Designing a nanobody against the formate dehydrogenase F4B subunit

The surface covered by this nanobody is a mostly helical face of the formate dehydrogenase F4B subunit from Hyphomicrobiales. Nonpolar side chains form a patch that extends into a neighboring loop, with acidic residues along one side.

Target sequence: MSSDDAEADAFLAFVERIASFDTRLSQLQAAILAAAHLDLAHDTRSFANKLGVSHALVLRELTELEMLGDLLAITRRDARTLRTHYELTADGKRLLTGPSEA

Starting nanobody: ELQLVESGGGLVQAGGSLTVSCAASGFLASRLNKGWSRQAPGKERELVAAISVGGRTLYADTVKGRFTISRDNAKNTLYLQMNSLKPEDTAMYYCAASFPQAGGGLSGNFFYWGQGTQVTVSG

The predicted pose of the binder on its target:
Amino acid sequence: MSSDDAEADAFLAFVERIASFDTRLSQLQAAILAAAHLDLAHDTRSFANKLGVSHALVLRELTELEMLGDLLAITRRDARTLRTHYELTADGKRLLTGPSEA
Amino acid sequence: ELQLVESGGGLVQAGGSLTVSCAASGFLASRLNKGWSRQAPGKERELVAAISVGGRTLYADTVKGRFTISRDNAKNTLYLQMNSLKPEDTAMYYCAASFPQAGGGLSGNFFYWGQGTQVTVSG
Repeated sequence: MSSDDAEADAFLAFVERIASFDTRLSQLQAAILAAAHLDLAHDTRSFANKLGVSHALVLRELTELEMLGDLLAITRRDARTLRTHYELTADGKRLLTGPSEA
Repeated sequence: ELQLVESGGGLVQAGGSLTVSCAASGFLASRLNKGWSRQAPGKERELVAAISVGGRTLYADTVKGRFTISRDNAKNTLYLQMNSLKPEDTAMYYCAASFPQAGGGLSGNFFYWGQGTQVTVSG
């Protein structure tokens, strides 16, 4: 199995896991979180390029994800391009690894 | 980067047949559920057909029995065979992708669409 095949398999497994655990999330929002966890993308432009979707769509999905308030933290926002950098919170990481005692 | 590129559209007489194709490439190309949606001028985009990675199919009621979706995994190519075409089938046809679901489920909740190929059915 090539590293690209393993990357794709891991990514899809995490998208499925996240979407099944938190039904508030769209599948694209779950994909944003999965990509951040796997170091595939940590900003809106990189994510958009990886999936071939528009940057504007990613920004809208991120804004909705941000409104949920507990899975992802913005670390930097470029005011000119709107490219937005982010990282998983502790709660976001818990979704990706399953529940643990708090 | 994921890419879906449609081809094969054109003008066809009512009652005729046409096959449209979609070449998929890039990240996840072989691992996504795929399908076709269409949009006529002034109307909402609507599901036409979908096919899972495993080959399960789903059709809109308006095309059942007339359209057949298939995929060639070796070529990463998706097909829609359209028979008994009617003027109301006139639309831009988009190849589309959705995430696989647990248990092999299939829906028309696509997240990506290609640029589309025009199908025009004259009466």

Residues are numbered sequentially along each chain, not by an antibody scheme. All structures and binding outcomes here are computed, and none is measured.

At the start, the binder's CDR1 places F27 and L28 against target A8 and F11, while R31 pairs with target D5 and D9. In CDR3, F99 lies against target L12, V15, Q27, L28 and A31, and F111 meets target L51 and V53. Every replacement is made in the binder, on the best design so far, called the baseline.

1. The first candidate is Q101->Y + A102->G. This binder is predicted to bind more strongly than the baseline. In CDR3, Q101 only grazes target E16, whereas tyrosine rests on target V15, E16, A19 and Q27. Glycine gives up the backbone hydrogen bond from A102 to target E16, but binder F99 and N109 gain backbone hydrogen bonds to target Q27. The ring's broader packing may explain the gain, though the replacements are not tested separately. Both are carried forward.

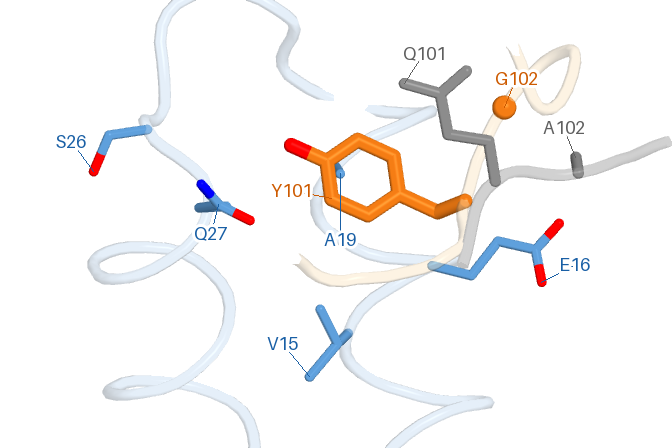
Q101->Y + A102->G near target V15, E16, A19 and Q27, with old side chains gray, new ones orange and target residues blue. Each close-up shows one of several predicted models, with close polar atoms joined by dashes; a bond that most other predictions lack is treated as absent in the text.

2. Versus the baseline, R31->K + Y112->S is expected to be the stronger binder. In CDR1, lysine retains the salt bridge to target D9 but not the one to D5. In CDR3, serine trades tyrosine's packing on target G52 for hydrogen bonds to the backbone of target L51 and G52. A short hydroxyl side chain may suit that exposed backbone, although either replacement could be responsible. Both join the baseline.

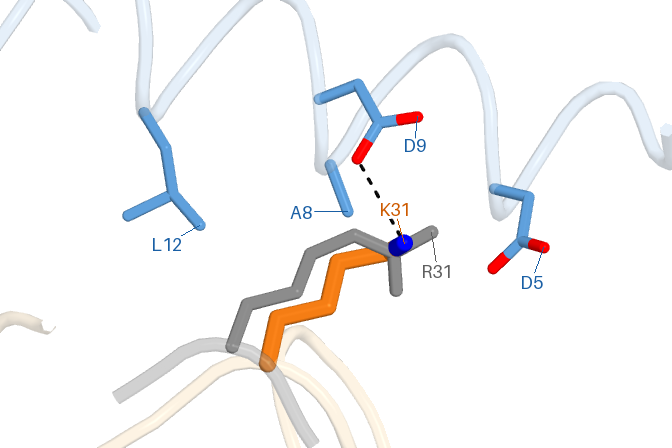
R31->K beside target D5, A8, D9 and L12.

3. In predicted binding, F27->T + L28->F falls far below the baseline. Binder F27 spans target E7, A8, F11, L40, K50 and L51, while threonine reaches only target D4. Phenylalanine at binder position 28 keeps leucine's partners, so losing the ring at 27 is the likelier cause. Neither replacement is kept.

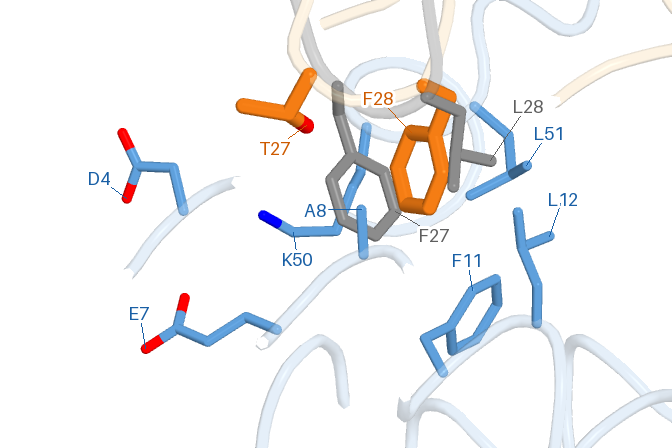
F27->T + L28->F among target D4, A8, F11, L12 and L51.

4. Next is Y101->D + F111->D. This binder is modelled as binding more weakly than the baseline. Position 101 loses its packing on target V15 and E16. Position 111 leaves target L28 and L51, lying instead against target V53 and L57. Carboxylates are probably poor substitutes for rings beside these nonpolar groups, where they risk losing water without gaining a partner. The baseline stands.

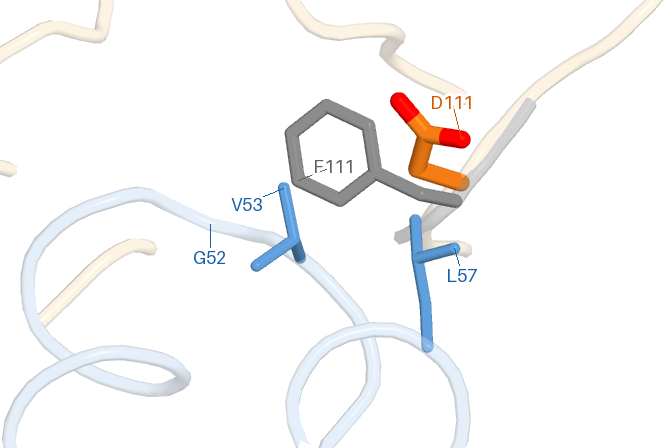
F111->D near target G52, V53 and L57, with the old binder laid onto the new pose.

5. Compared with the baseline, K31->P + F111->I is predicted to be much the weaker binder. No reliable bound arrangement emerges, so the new contacts are unknown. Proline cannot reproduce lysine's salt bridge to target D9 and may distort CDR1, while isoleucine may fit less well than phenylalanine against target L28, L51 and V53. The pair is dropped.

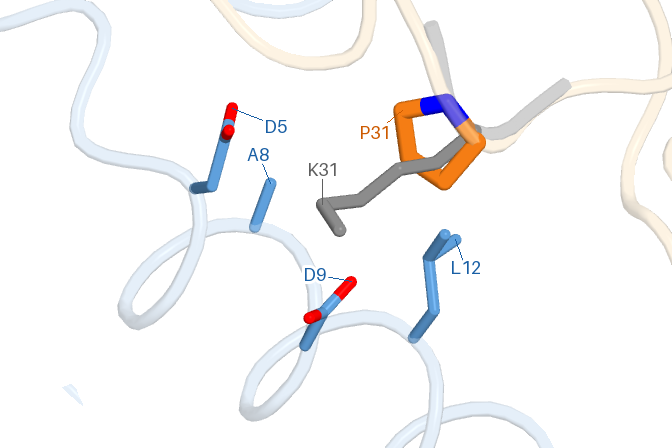
K31->P with target D5, A8, D9 and L12.

6. The Y101->F candidate outperforms the baseline in computed binding. The ring stays on target V15 and E16 and now also reaches target L12. Only a hydroxyl is removed, which suggests that a less polar ring settles better onto this stretch of helix. F101 is carried forward.

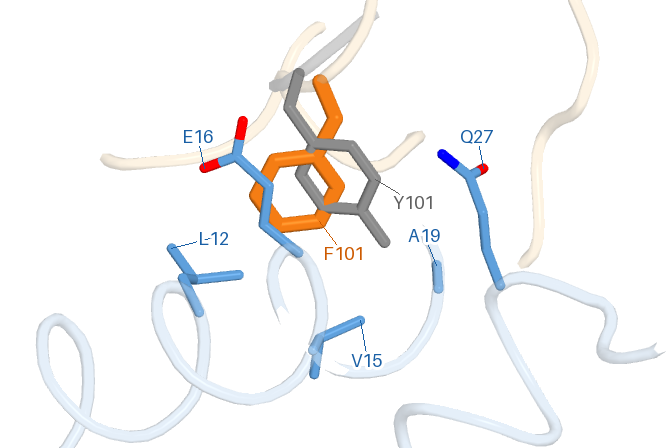
Y101->F beside target L12, V15, E16, A19 and Q27.

7. Now consider F27->Y. This binder is expected to bind more weakly than the baseline. Tyrosine keeps target E7, A8 and K50 and adds D4, but loses target F11 and L51. The hydroxyl plausibly draws the ring away from its hydrophobic partners toward more polar surroundings. F27 stays.

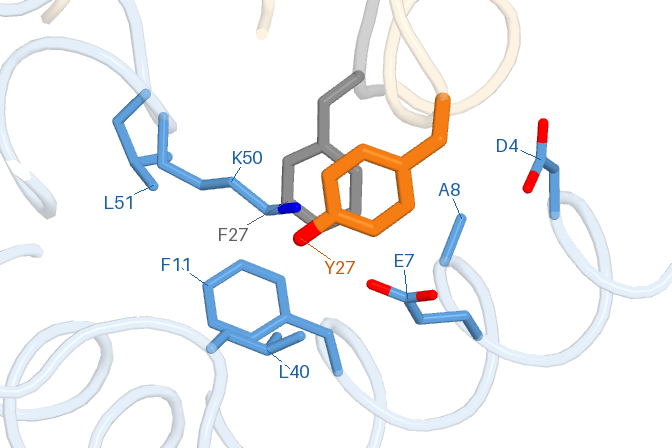
F27->Y among target D4, E7, F11, K50 and L51.

8. Against the baseline, K31->R + F101->Q is predicted to be the weaker binder. Arginine adds a salt bridge to target D5, but glutamine loses the ring's contacts with target L12, V15 and E16 and merely brushes target Q27. The extra charge pair apparently cannot make up for the lost packing. Neither replacement is adopted.

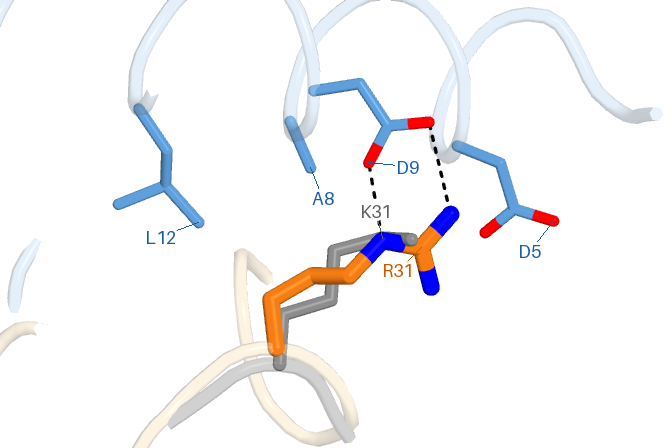
K31->R facing target D5, A8, D9 and L12.

9. The modelled binding of L28->R + K31->N falls far short of the baseline. This candidate cannot be placed on the target with confidence. In the baseline, binder L28 covers target A8, F11 and L12, and K31 pairs with target D9. Putting a charge on that nonpolar patch and removing the neighboring salt bridge could each be costly. Both replacements are discarded.

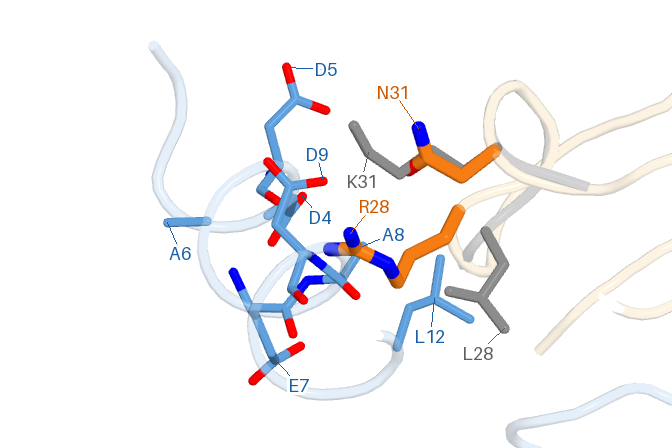
L28->R + K31->N laid onto the earlier design's pose, near target D5, A8, D9 and L12.

10. The next replacement is K31->V. This binder is predicted to bind far more weakly than the baseline. Valine still touches target L12, but loses the packing on target D5 and A8 and the salt bridge to D9. As a lone replacement, it suggests that this position needs length, positive charge or both. K31 is retained.

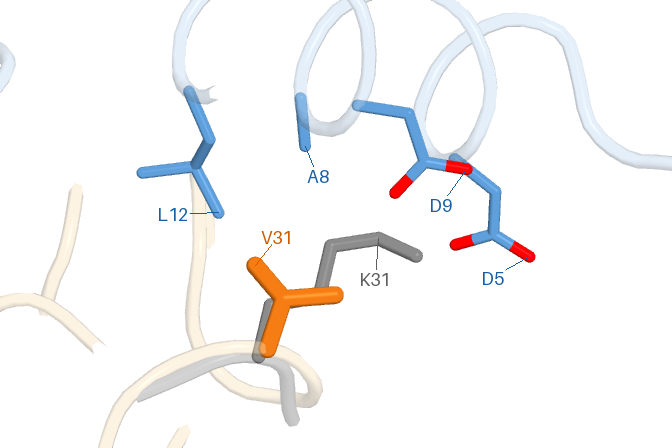
K31->V beside target D5, A8, D9 and L12.

11. Versus the baseline, L28->I + L32->W is expected to be about as good a binder. Isoleucine keeps target A8 and L12 and exchanges target F11 for L51. Binder position 32, also in CDR1, stays peripheral, skimming target L51 and V53 instead of L12. The pose shifts: a backbone hydrogen bond with target K50 passes from binder L2 to F27, and binder E1 and K31 gain salt bridges to target R45 and D5, respectively. Gains and losses seem to cancel, and the baseline is unchanged.

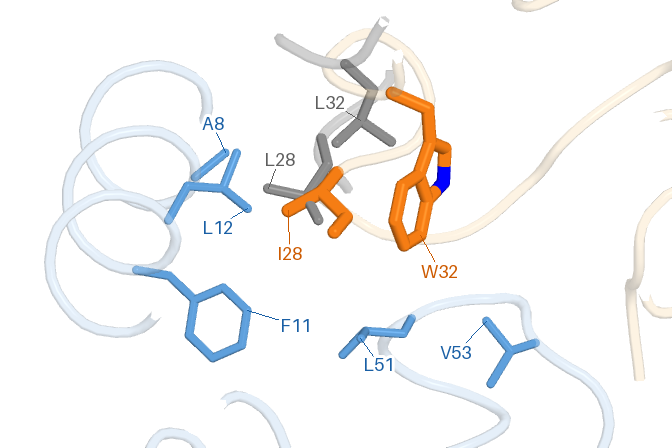
L28->I + L32->W near target A8, F11, L12, L51 and V53.

12. The L28->Y + F99->L candidate underperforms the baseline in predicted binding. Tyrosine gains a hydrogen bond to the backbone of target L51 but leaves target L12. At binder position 99, leucine keeps only target Q27, losing L12, V15 and A31, and binder F111 also loses target L51. Thinner hydrophobic packing probably outweighs the new bond. The pair is set aside.

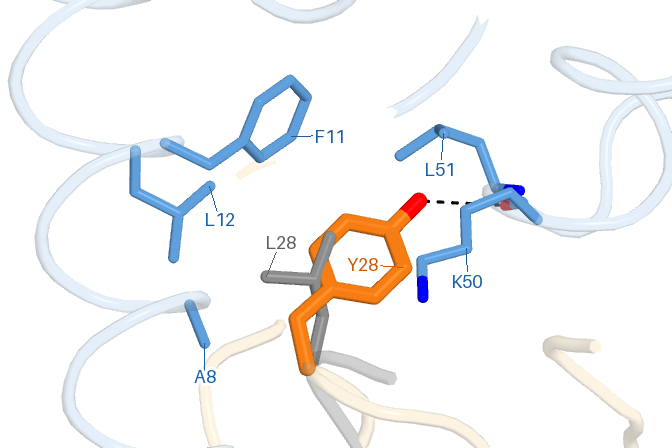
L28->Y among target A8, F11, L12, K50 and L51.

13. Take L32->F + G108->D. This binder is computed to bind more weakly than the baseline. Binder L32 has only a glancing contact with target L12, and phenylalanine makes no consistent contact. Position 108, in CDR3, has no steady partner before or after. The contacts do not explain this result, and neither replacement is kept.

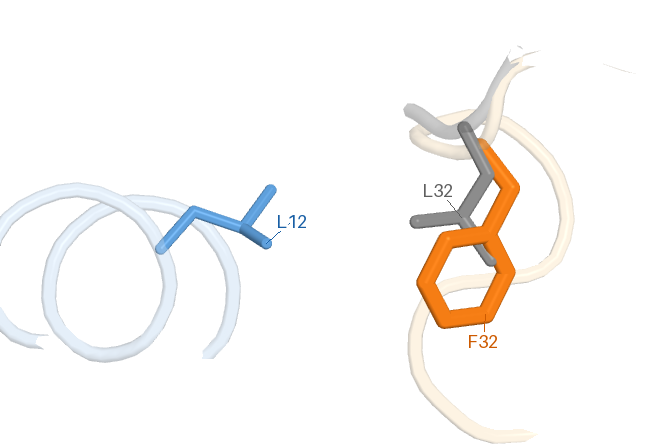
L32->F with target L12.

14. Relative to the baseline, F101->Y + S112->Y is predicted to be the weaker binder. Y101 exchanges target L12 for A19 and Q27, and Y112 rests on target G52 without serine's hydrogen bond to its backbone. Binder F99 and N109 gain backbone hydrogen bonds to target Q27, apparently too little compensation. The result agrees with candidate 6, although the share due to position 112 is unresolved. The baseline holds.

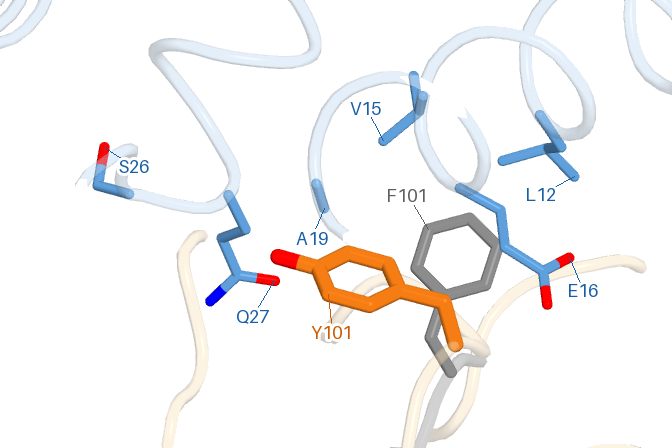
F101->Y beside target L12, V15, E16, A19 and Q27.

15. In modelled binding, K31->R + F101->D trails the baseline. Arginine again pairs with both target D5 and D9. Aspartate loses the ring's packing and only grazes target E16 and Q27, while binder F99 loses target V15. Lost nonpolar contact, perhaps with repulsion from target E16, is a likelier cause than the arginine. Neither replacement goes forward.

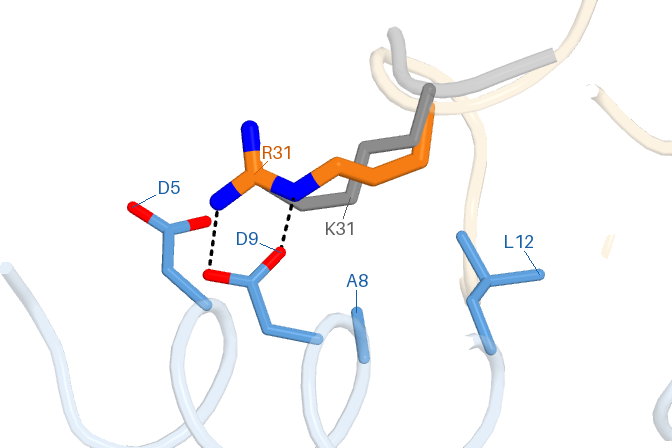
K31->R near target D5, A8, D9 and L12.

16. Consider F111->P. This binder is expected to bind far more weakly than the baseline. No dependable complex is predicted. Proline removes the ring that lies against target L28, L51 and V53 and restricts the CDR3 backbone, and either effect could explain the loss. F111 stays.

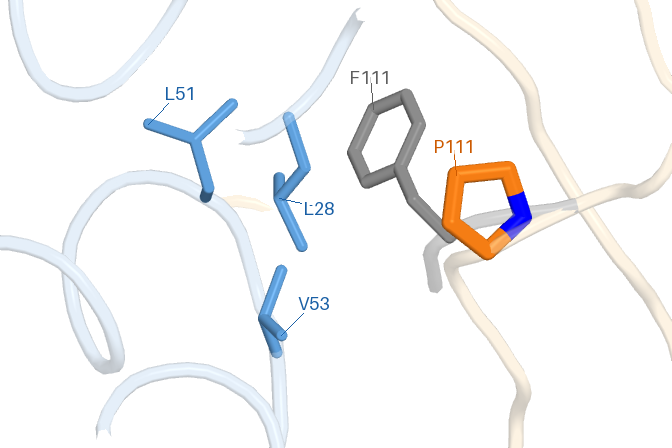
F111->P laid onto the earlier design's pose, beside target L28, L51 and V53.

The best design overall is candidate 6, which carries R31->K + Q101->F + A102->G + Y112->S relative to the start. It is predicted to bind far better than the starting nanobody, with moderate confidence in the modelled interface.

Final nanobody: ELQLVESGGGLVQAGGSLTVSCAASGFLASKLNKGWSRQAPGKERELVAAISVGGRTLYADTVKGRFTISRDNAKNTLYLQMNSLKPEDTAMYYCAASFPFGGGGLSGNFFSWGQGTQVTVSG

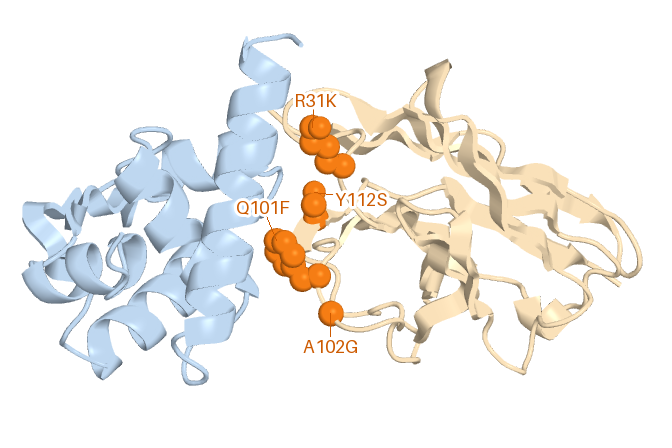
The whole final complex, with the target pale blue, the binder pale orange and the side chains that differ from the start as orange spheres.

For this target, the predictions favor broad hydrophobic coverage from CDR1 and CDR3. Phenylalanine suits binder position 27 against target F11 and L51, positions 99 and 101 against target L12 and V15, and position 111 against target L28, L51 and V53. Single replacements support the choices at 27, 101 and 111, while the case for 99 rests on a paired change. Binder position 28 is well served by leucine, and isoleucine appears tolerated.

At the edges, the predictions favor a long, positive side chain at binder position 31 that reaches target D9. The best design also has serine at 112, bonded to the backbone of target G52, and glycine at 102, though neither is tested alone. The predictions argue against tyrosine in place of phenylalanine at 27 or 101, small or charged substitutes on the hydrophobic patch, short neutral residues at 31, and proline at 111. An added salt bridge or hydrogen bond does not appear to repay the loss of a well-seated ring.